Engineer: The target's only tryptophan sits on a helix beside the strands that form most of the site. The target is an RNA-binding protein from Helicobacter, with this sequence: MQSIYVGNLCLSASWQQVMDLFAQYGDVISIRIIKNRQKCYAFIEMEQHNAEYAIQSLNEFMFLGRTLRVGLAKKEKE

The starting design is a 70-residue minibinder: SDEEVESILRRVSPRTFDRVYAERFGPPPVIVRKGKGEIIAEVELSDEEFIEFMRELRRVVEEEEAREQQ

This is the structural model for those sequences.
């Protein structure tokens, strides 16, 4: 299990849009979206191989008019 | 700044995120998709709440990392 952080996400992005984006790379286990009036960030959990593929593919990807920052986040211990 | 936020978020496990959020704001709304079992949480905070949340996350992450040095 691997956690992925997503930065520079468009404020208008819905969880469904984020799901559809990441599901291309494998099953999505969880999505957490945190936003305020200015910024939107997300966490995605996926199996490790899928997460690595998604990060390589989506870092710096133009999504909803913004260039995503996508990288590894701390995973649960196990 | 955006870089500071991302630095903290990279260091937070999902369990720690949920715990710190719940301690301050109560459990976040969770949407589980029928038939797939995905966990989905979408939270919107005021600017002040966001700063406070990030401050608490940083504190907890630094404590966890210090303990892991044992």
């Amino acid at each position: 299990m691997q956690s992925i952080y997503v930065g520079n996400l468009c404020l208008s992005a819905s969880w469904q849009q984020v799901m559809d984006l990441f599901a291309q790379y494998g099953d999505v286990i969880s999505i957490r979206i945190i936003k305020n009036r200015q910024k939107c960030y997300a966490f995605i959990e996926m199996e490790q191989h899928n997460a690595e593929y998604a990060i390589q593919s989506l870092n710096e990807f133009m999504f909803l008019g913004r260039t995503l920052r996508v990288g590894l986040a701390k995973k649960e211990k196990e | 700044s955006d870089e500071e936020v991302e630095s903290i978020l990279r260091r937070v496990s999902p369990r720690t995120f949920d715990r710190v959020y719940a301690e301050r704001f109560g459990p976040p709304p969770v949407i589980v998709r029928k038939g797939k079992g995905e966990i989905i949480a979408e939270v919107e905070l005021s600017d002040e709440e966001f700063i406070e949340f990030m401050r608490e996350l940083r504190r907890v992450v630094e404590e966890e990392e210090a303990r892991e040095q044992q």

How do they meet?

Analyst: All structures and binding outcomes here come from computation, not measurement. The binder's second strand pairs with the target's backbone from Ile29 to Lys35, near target Trp15. Its helices cover target Tyr5, Tyr41 and Phe43. Each mutant is compared with the parent, the best design so far.

Engineer: What does Arg15→Tyr/Leu45→Glu/Asp47→Gln do to the binder?

Analyst: It is predicted to be strongly deleterious. Tyr15 lies against target Glu76 and Glu78 but loses arginine's salt bridge to Glu76. Glu45 drops the backbone hydrogen bond to target Lys35, and pairing with target Ile29 and Ile31 also frays, which may explain the drop. Position 47 stays peripheral.

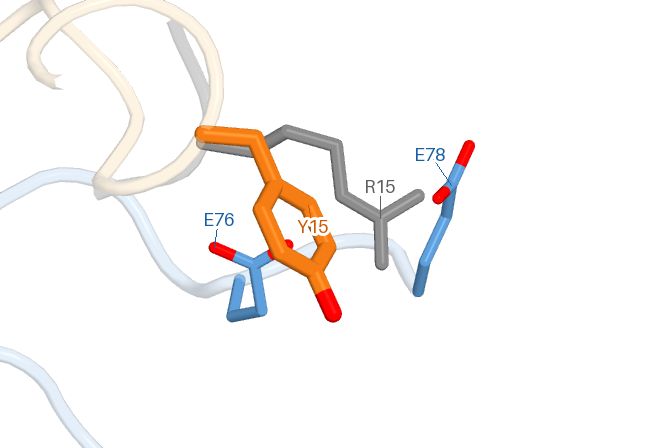
Arg15→Tyr beside target Glu76 and Glu78, with the old side chain gray, the new one orange and target residues blue. The close-ups each come from a single predicted structure, whose polar contacts are dashed; a bond that most other predictions lack is treated as absent in the text.

Engineer: And Pro14→Leu/Phe17→Gly, in the second helix?

Analyst: That pair is predicted to be strongly deleterious, and no reliable pose emerges. In the parent, Pro14 meets target Ser3, Glu45 and Glu76, while Phe17 covers target Arg32, Ile34 and Phe43. Glycine removes that hydrophobic cover and may loosen the helix, though either change could be responsible.

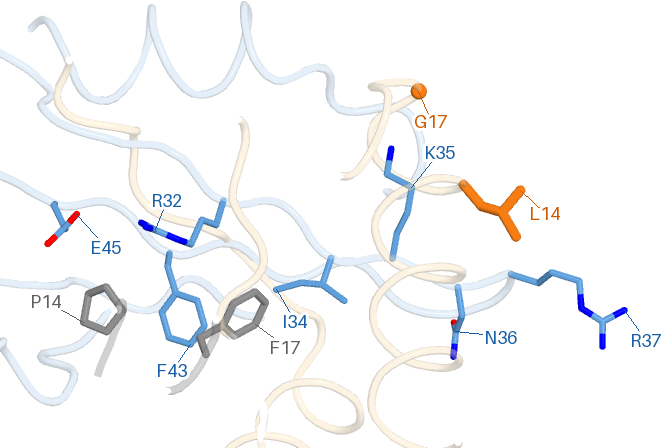
Pro14→Leu/Phe17→Gly laid onto the parent's pose, near target Arg32, Ile34, Phe43 and Glu45.

Engineer: How about Phe50→Val/Glu68→Gln, in the third helix?

Analyst: The mutant is predicted to be deleterious. Phe50 spans target Ile34, Asn36 and Tyr41, whereas valine reaches only Asn36. Binder Leu9 also loses target Tyr41 and Phe43, so the large ring may support neighboring contacts. Gln68 gives up salt bridges to target Lys74 and Lys77.

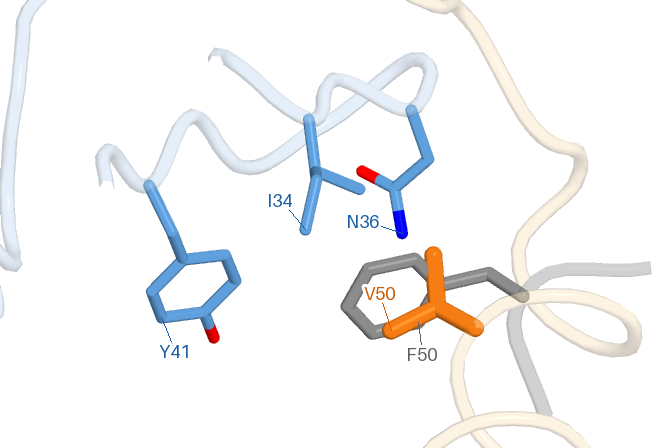
Phe50→Val with target Ile34, Asn36 and Tyr41.

Engineer: What about Glu38→Gly/Glu44→Val, along the second strand?

Analyst: This is predicted to be beneficial, and it becomes the parent. Gly38 gives up contact with target Met19 and only grazes target Ile29 and Ser30. Val44 rests against target Lys35, as glutamate does. Binder Lys36 gains a salt bridge to target Asp27. Glycine may ease the neighboring turn and valine suits strands, but their contributions are not separated.

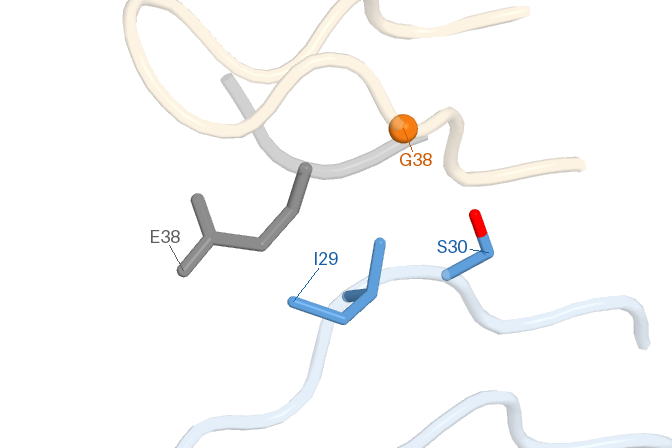
Glu38→Gly near target Ile29 and Ser30, with the old binder laid onto the new pose.

Engineer: What happens with Leu9→Ile/Pro14→Tyr/Ile39→Leu?

Analyst: Together they are predicted to be strongly deleterious. Ile9 keeps target Tyr41 and Phe43. Tyr14 leaves target Ser3 and reaches target Arg32 and Phe43, while Leu39 trades contacts with target Ser30 and Arg32 for pairing with target Ile29. These contacts do not explain so large a drop.

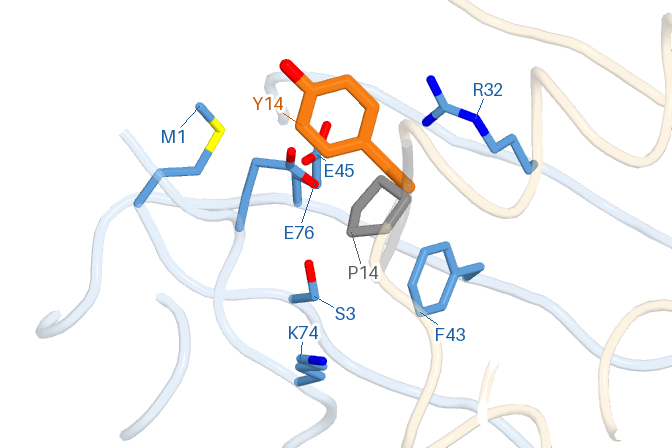
Pro14→Tyr among target Ser3, Arg32, Phe43, Glu45 and Glu76.

Engineer: And the loop changes Val12→Ile/Pro28→Leu?

Analyst: They are predicted to be beneficial, and both carry forward. Like valine, Ile12 brushes target Lys74, and it now skims target Phe43 too. Leu28 just reaches target Arg32, where proline has no stable contact. Binder Val32 gains target Trp15, and binder Lys34 gains target Ile29 and a hydrogen bond to target Val28's backbone. The benefit may come indirectly, from how the first strand settles.

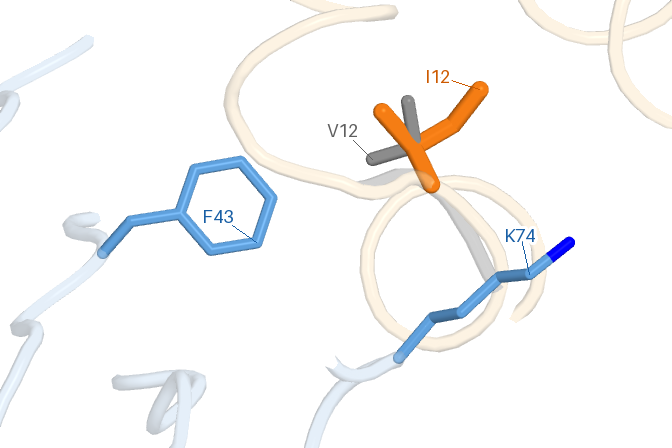
Val12→Ile near target Phe43 and Lys74.

Engineer: How does Ile39→Phe/Val43→Ile fare?

Analyst: It is predicted to be neutral, so the parent stays. Phe39 keeps its contact with target Arg32 and adds backbone pairing with target Ile29. Ile43 preserves valine's pairing with target Ile33 and Lys35 and its contact with target Ile34. The larger side chains seem to fit without a net gain.

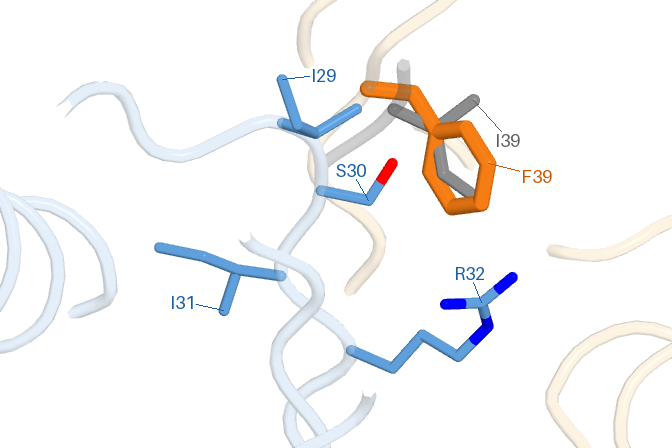
Ile39→Phe along target Ile29, Ser30, Ile31 and Arg32.

Engineer: What of Pro14→Trp/Lys34→Phe?

Analyst: This combination is predicted to be deleterious. Trp14, like tyrosine, leaves target Ser3 for target Arg32 and Phe43. Phe34 still touches target Ile29, but its ring cannot donate lysine's hydrogen bond to target Val28. Either extra bulk at 14 or that lost bond could matter.

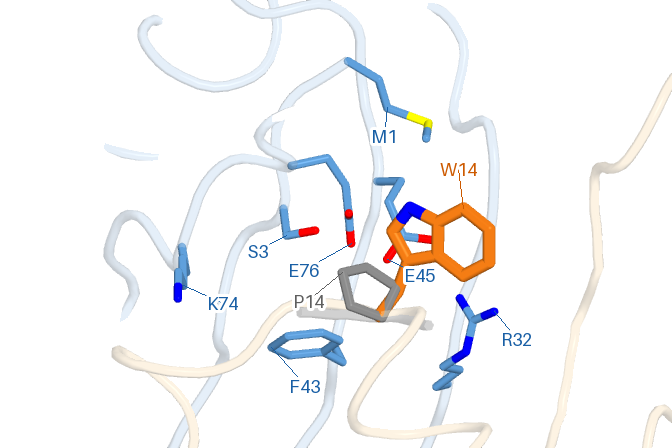
Pro14→Trp among target Ser3, Arg32, Phe43, Glu45 and Glu76.

Engineer: And Ile31→Val/Ile39→Pro, one in each strand?

Analyst: The pair is predicted to be deleterious. Val31 makes firmer contact with target Trp15. Pro39 keeps pairing with target Ile31 but loses the hydrogen bond to target Ser30, and binder Glu42 loses its salt bridge to target Lys35. Proline has no backbone NH and may distort the strand.

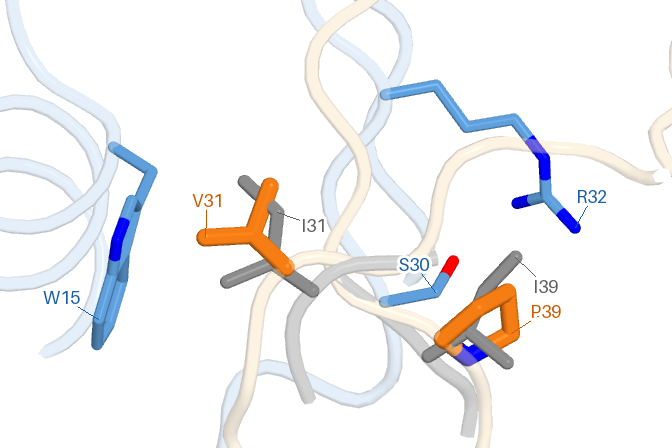
Ile39→Pro/Ile31→Val near target Trp15, Ser30 and Arg32.

Engineer: What does Val43→Leu/Glu68→Gln do?

Analyst: It is predicted to be neutral. Leu43 retains the strand pairing and the contact with target Ile34, while Gln68 loses the salt bridge to target Lys74. That bridge looks dispensable, which points toward Phe50→Val as the costly change in the earlier Gln68 mutant.

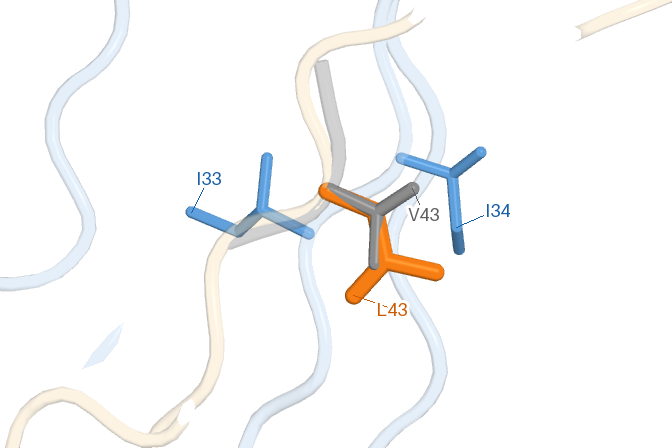
Val43→Leu beside target Ile33 and Ile34.

Engineer: How about Ile31→Val/Val32→Lys/Val43→Ile?

Analyst: The trio is predicted to be neutral. Val31 closes on target Trp15 as Lys32 largely lets go of it, so the two may offset each other. Ile43 keeps valine's contacts. Since Val31 is tolerated here, Pro39 is the likelier problem in their shared mutant.

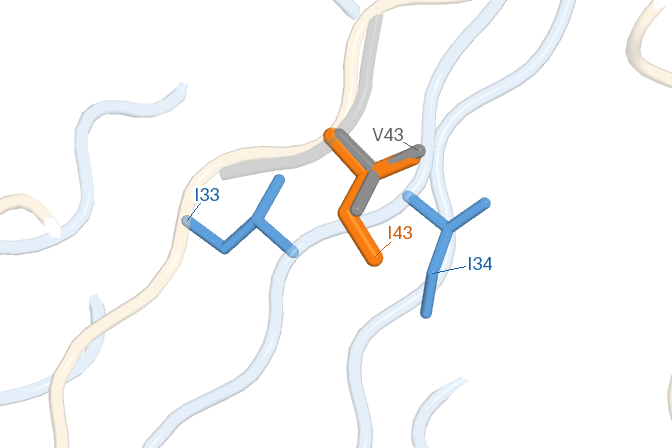
Val43→Ile beside target Ile33 and Ile34.

Engineer: What happens with Glu6→Tyr/Lys34→Pro?

Analyst: These changes are predicted to be deleterious. In the first helix, Tyr6 adds contacts with target Gly7 and Tyr41 but cannot form glutamate's salt bridge to target Arg69. Pro34 loses both target Val28 and Ile29. The added aromatic surface apparently does not make up for those losses.

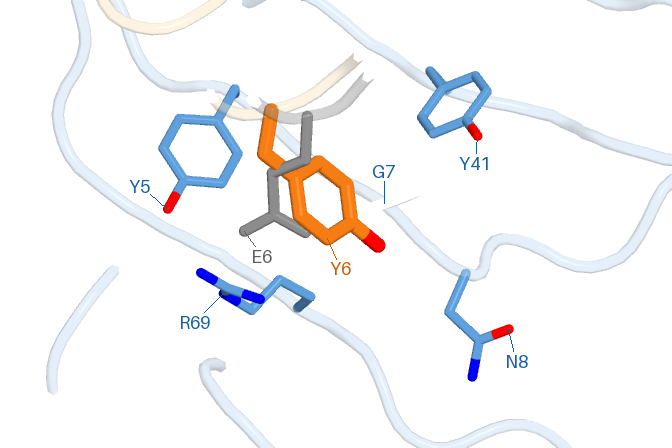
Glu6→Tyr among target Tyr5, Gly7, Tyr41 and Arg69.

Engineer: And Leu9→Ala/Leu45→Arg?

Analyst: That mutant is predicted to be strongly deleterious. Ala9 touches target Tyr5 and Phe43 but loses target Tyr41. Arg45 keeps its backbone bond to target Lys35, so broken pairing cannot explain both mutants at 45. Either charge may disturb hydrophobic packing there, though neither appears alone.

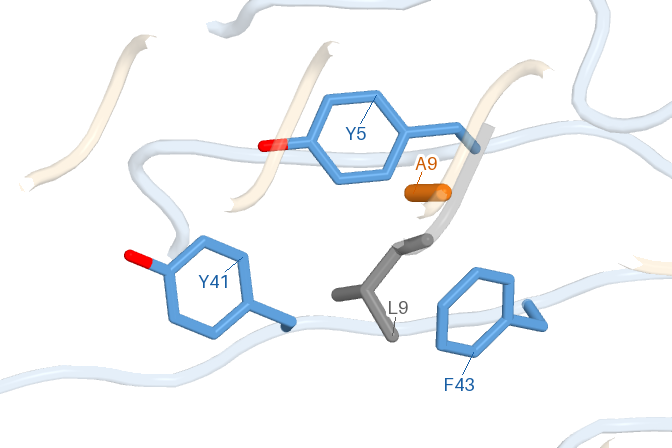
Leu9→Ala facing target Tyr5, Tyr41 and Phe43.

Engineer: What about Leu9→Val/Ser13→Asp?

Analyst: It is predicted to be deleterious. Val9 also trades target Tyr41 for Tyr5. In the loop, Asp13 loses serine's contact with target Glu76, perhaps through charge repulsion, and only brushes target Lys74.

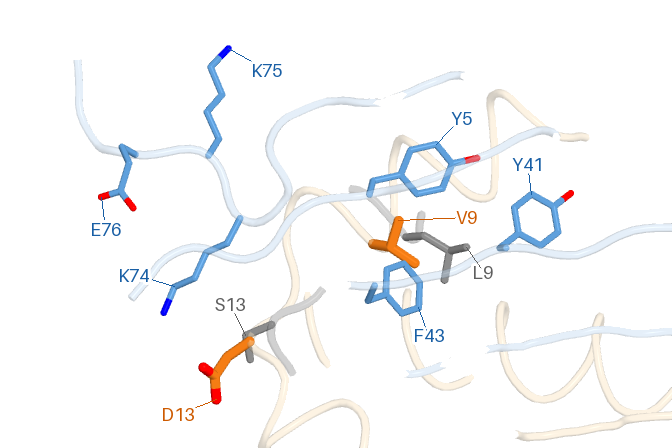
Leu9→Val/Ser13→Asp with target Tyr5, Tyr41, Phe43, Lys74 and Glu76.

Engineer: How does Ile39→Phe/Val43→Ile/Phe53→Leu fare?

Analyst: This mutant is predicted to be beneficial and becomes the parent. Phe39 again adds pairing with target Ile29, and Ile43 keeps its contacts. Those two alone are neutral on the same parent, so Phe53→Leu makes the difference in this setting. Neither residue at 53 has a lasting target contact, suggesting an effect on the binder's own packing. Binder Arg10 gains target Gly71, while binder Arg15 loses its salt bridge to target Glu76.

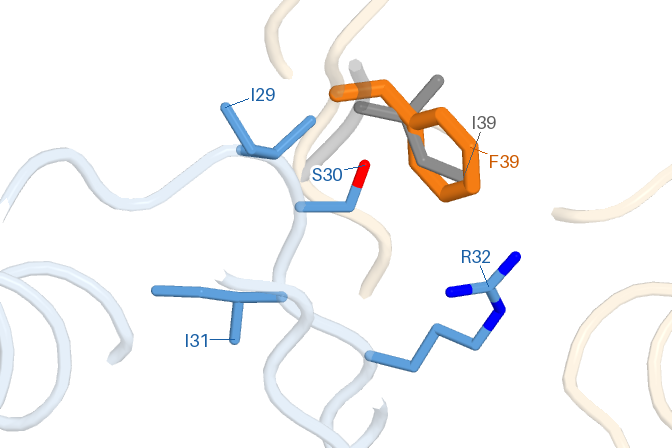
Ile39→Phe along target Ile29, Ser30, Ile31 and Arg32.

Engineer: And Glu6→Phe/Leu9→Val?

Analyst: The pair is predicted to be deleterious. Phe6 gains target Gly7 and Tyr41 but, like tyrosine, forfeits the salt bridge to target Arg69. Val9 keeps only target Phe43, where leucine also reaches target Tyr5 and Tyr41. Both losses plausibly contribute.

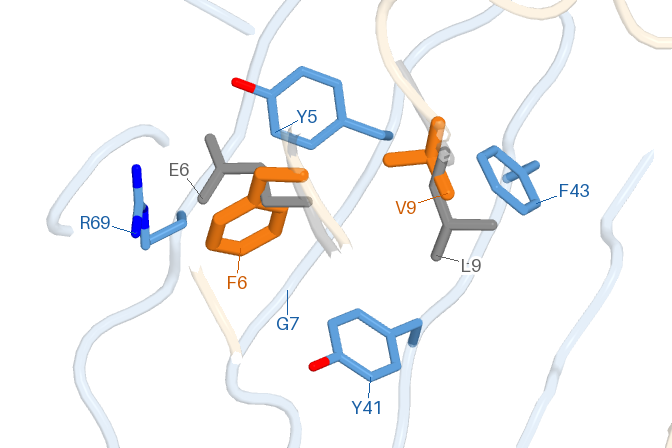
Glu6→Phe/Leu9→Val with target Tyr5, Gly7, Tyr41, Phe43 and Arg69.

Engineer: Which design comes out best overall?

Analyst: The one carrying Val12→Ile/Pro28→Leu/Glu38→Gly/Ile39→Phe/Val43→Ile/Glu44→Val/Phe53→Leu. It is predicted to bind far better than the start, with a confidently modelled interface. Its sequence is: SDEEVESILRRISPRTFDRVYAERFGPLPVIVRKGKGGFIAEIVLSDEEFIELMRELRRVVEEEEAREQQ

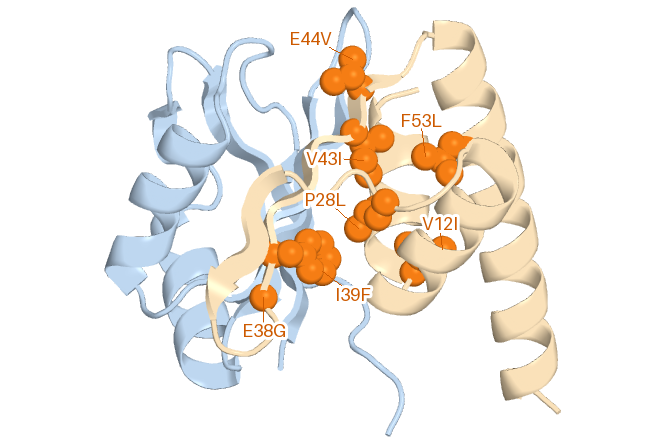
The final complex, with the target pale blue, the binder pale orange and side chains that differ from the start as orange spheres.

Engineer: So what does this target want from a binder?

Analyst: The predictions favor a strand at binder positions 39 to 45 paired with target Ile29 through Lys35, with isoleucine or phenylalanine at 39, an aliphatic residue at 43 and leucine at 45. They favor hydrophobic cover from binder Leu9, Phe17 and Phe50 over the patch formed by target Tyr5, Ile34, Tyr41 and Phe43, with compact Pro14 beside it and aliphatic residues near target Trp15. At the rim, they favor binder Glu6 against target Arg69 and binder Lys34 bonding to target Val28's backbone. Loops and internal packing also deserve attention, since gains appear with changes that hardly touch the target.

They disfavor shrinking or β-branching binder Leu9, shrinking Phe17 or Phe50, bulk at 14, aromatics at 6, proline at 34 or 39, and charge at 45. Each of these appears only alongside other changes, so the individual preferences remain inferences.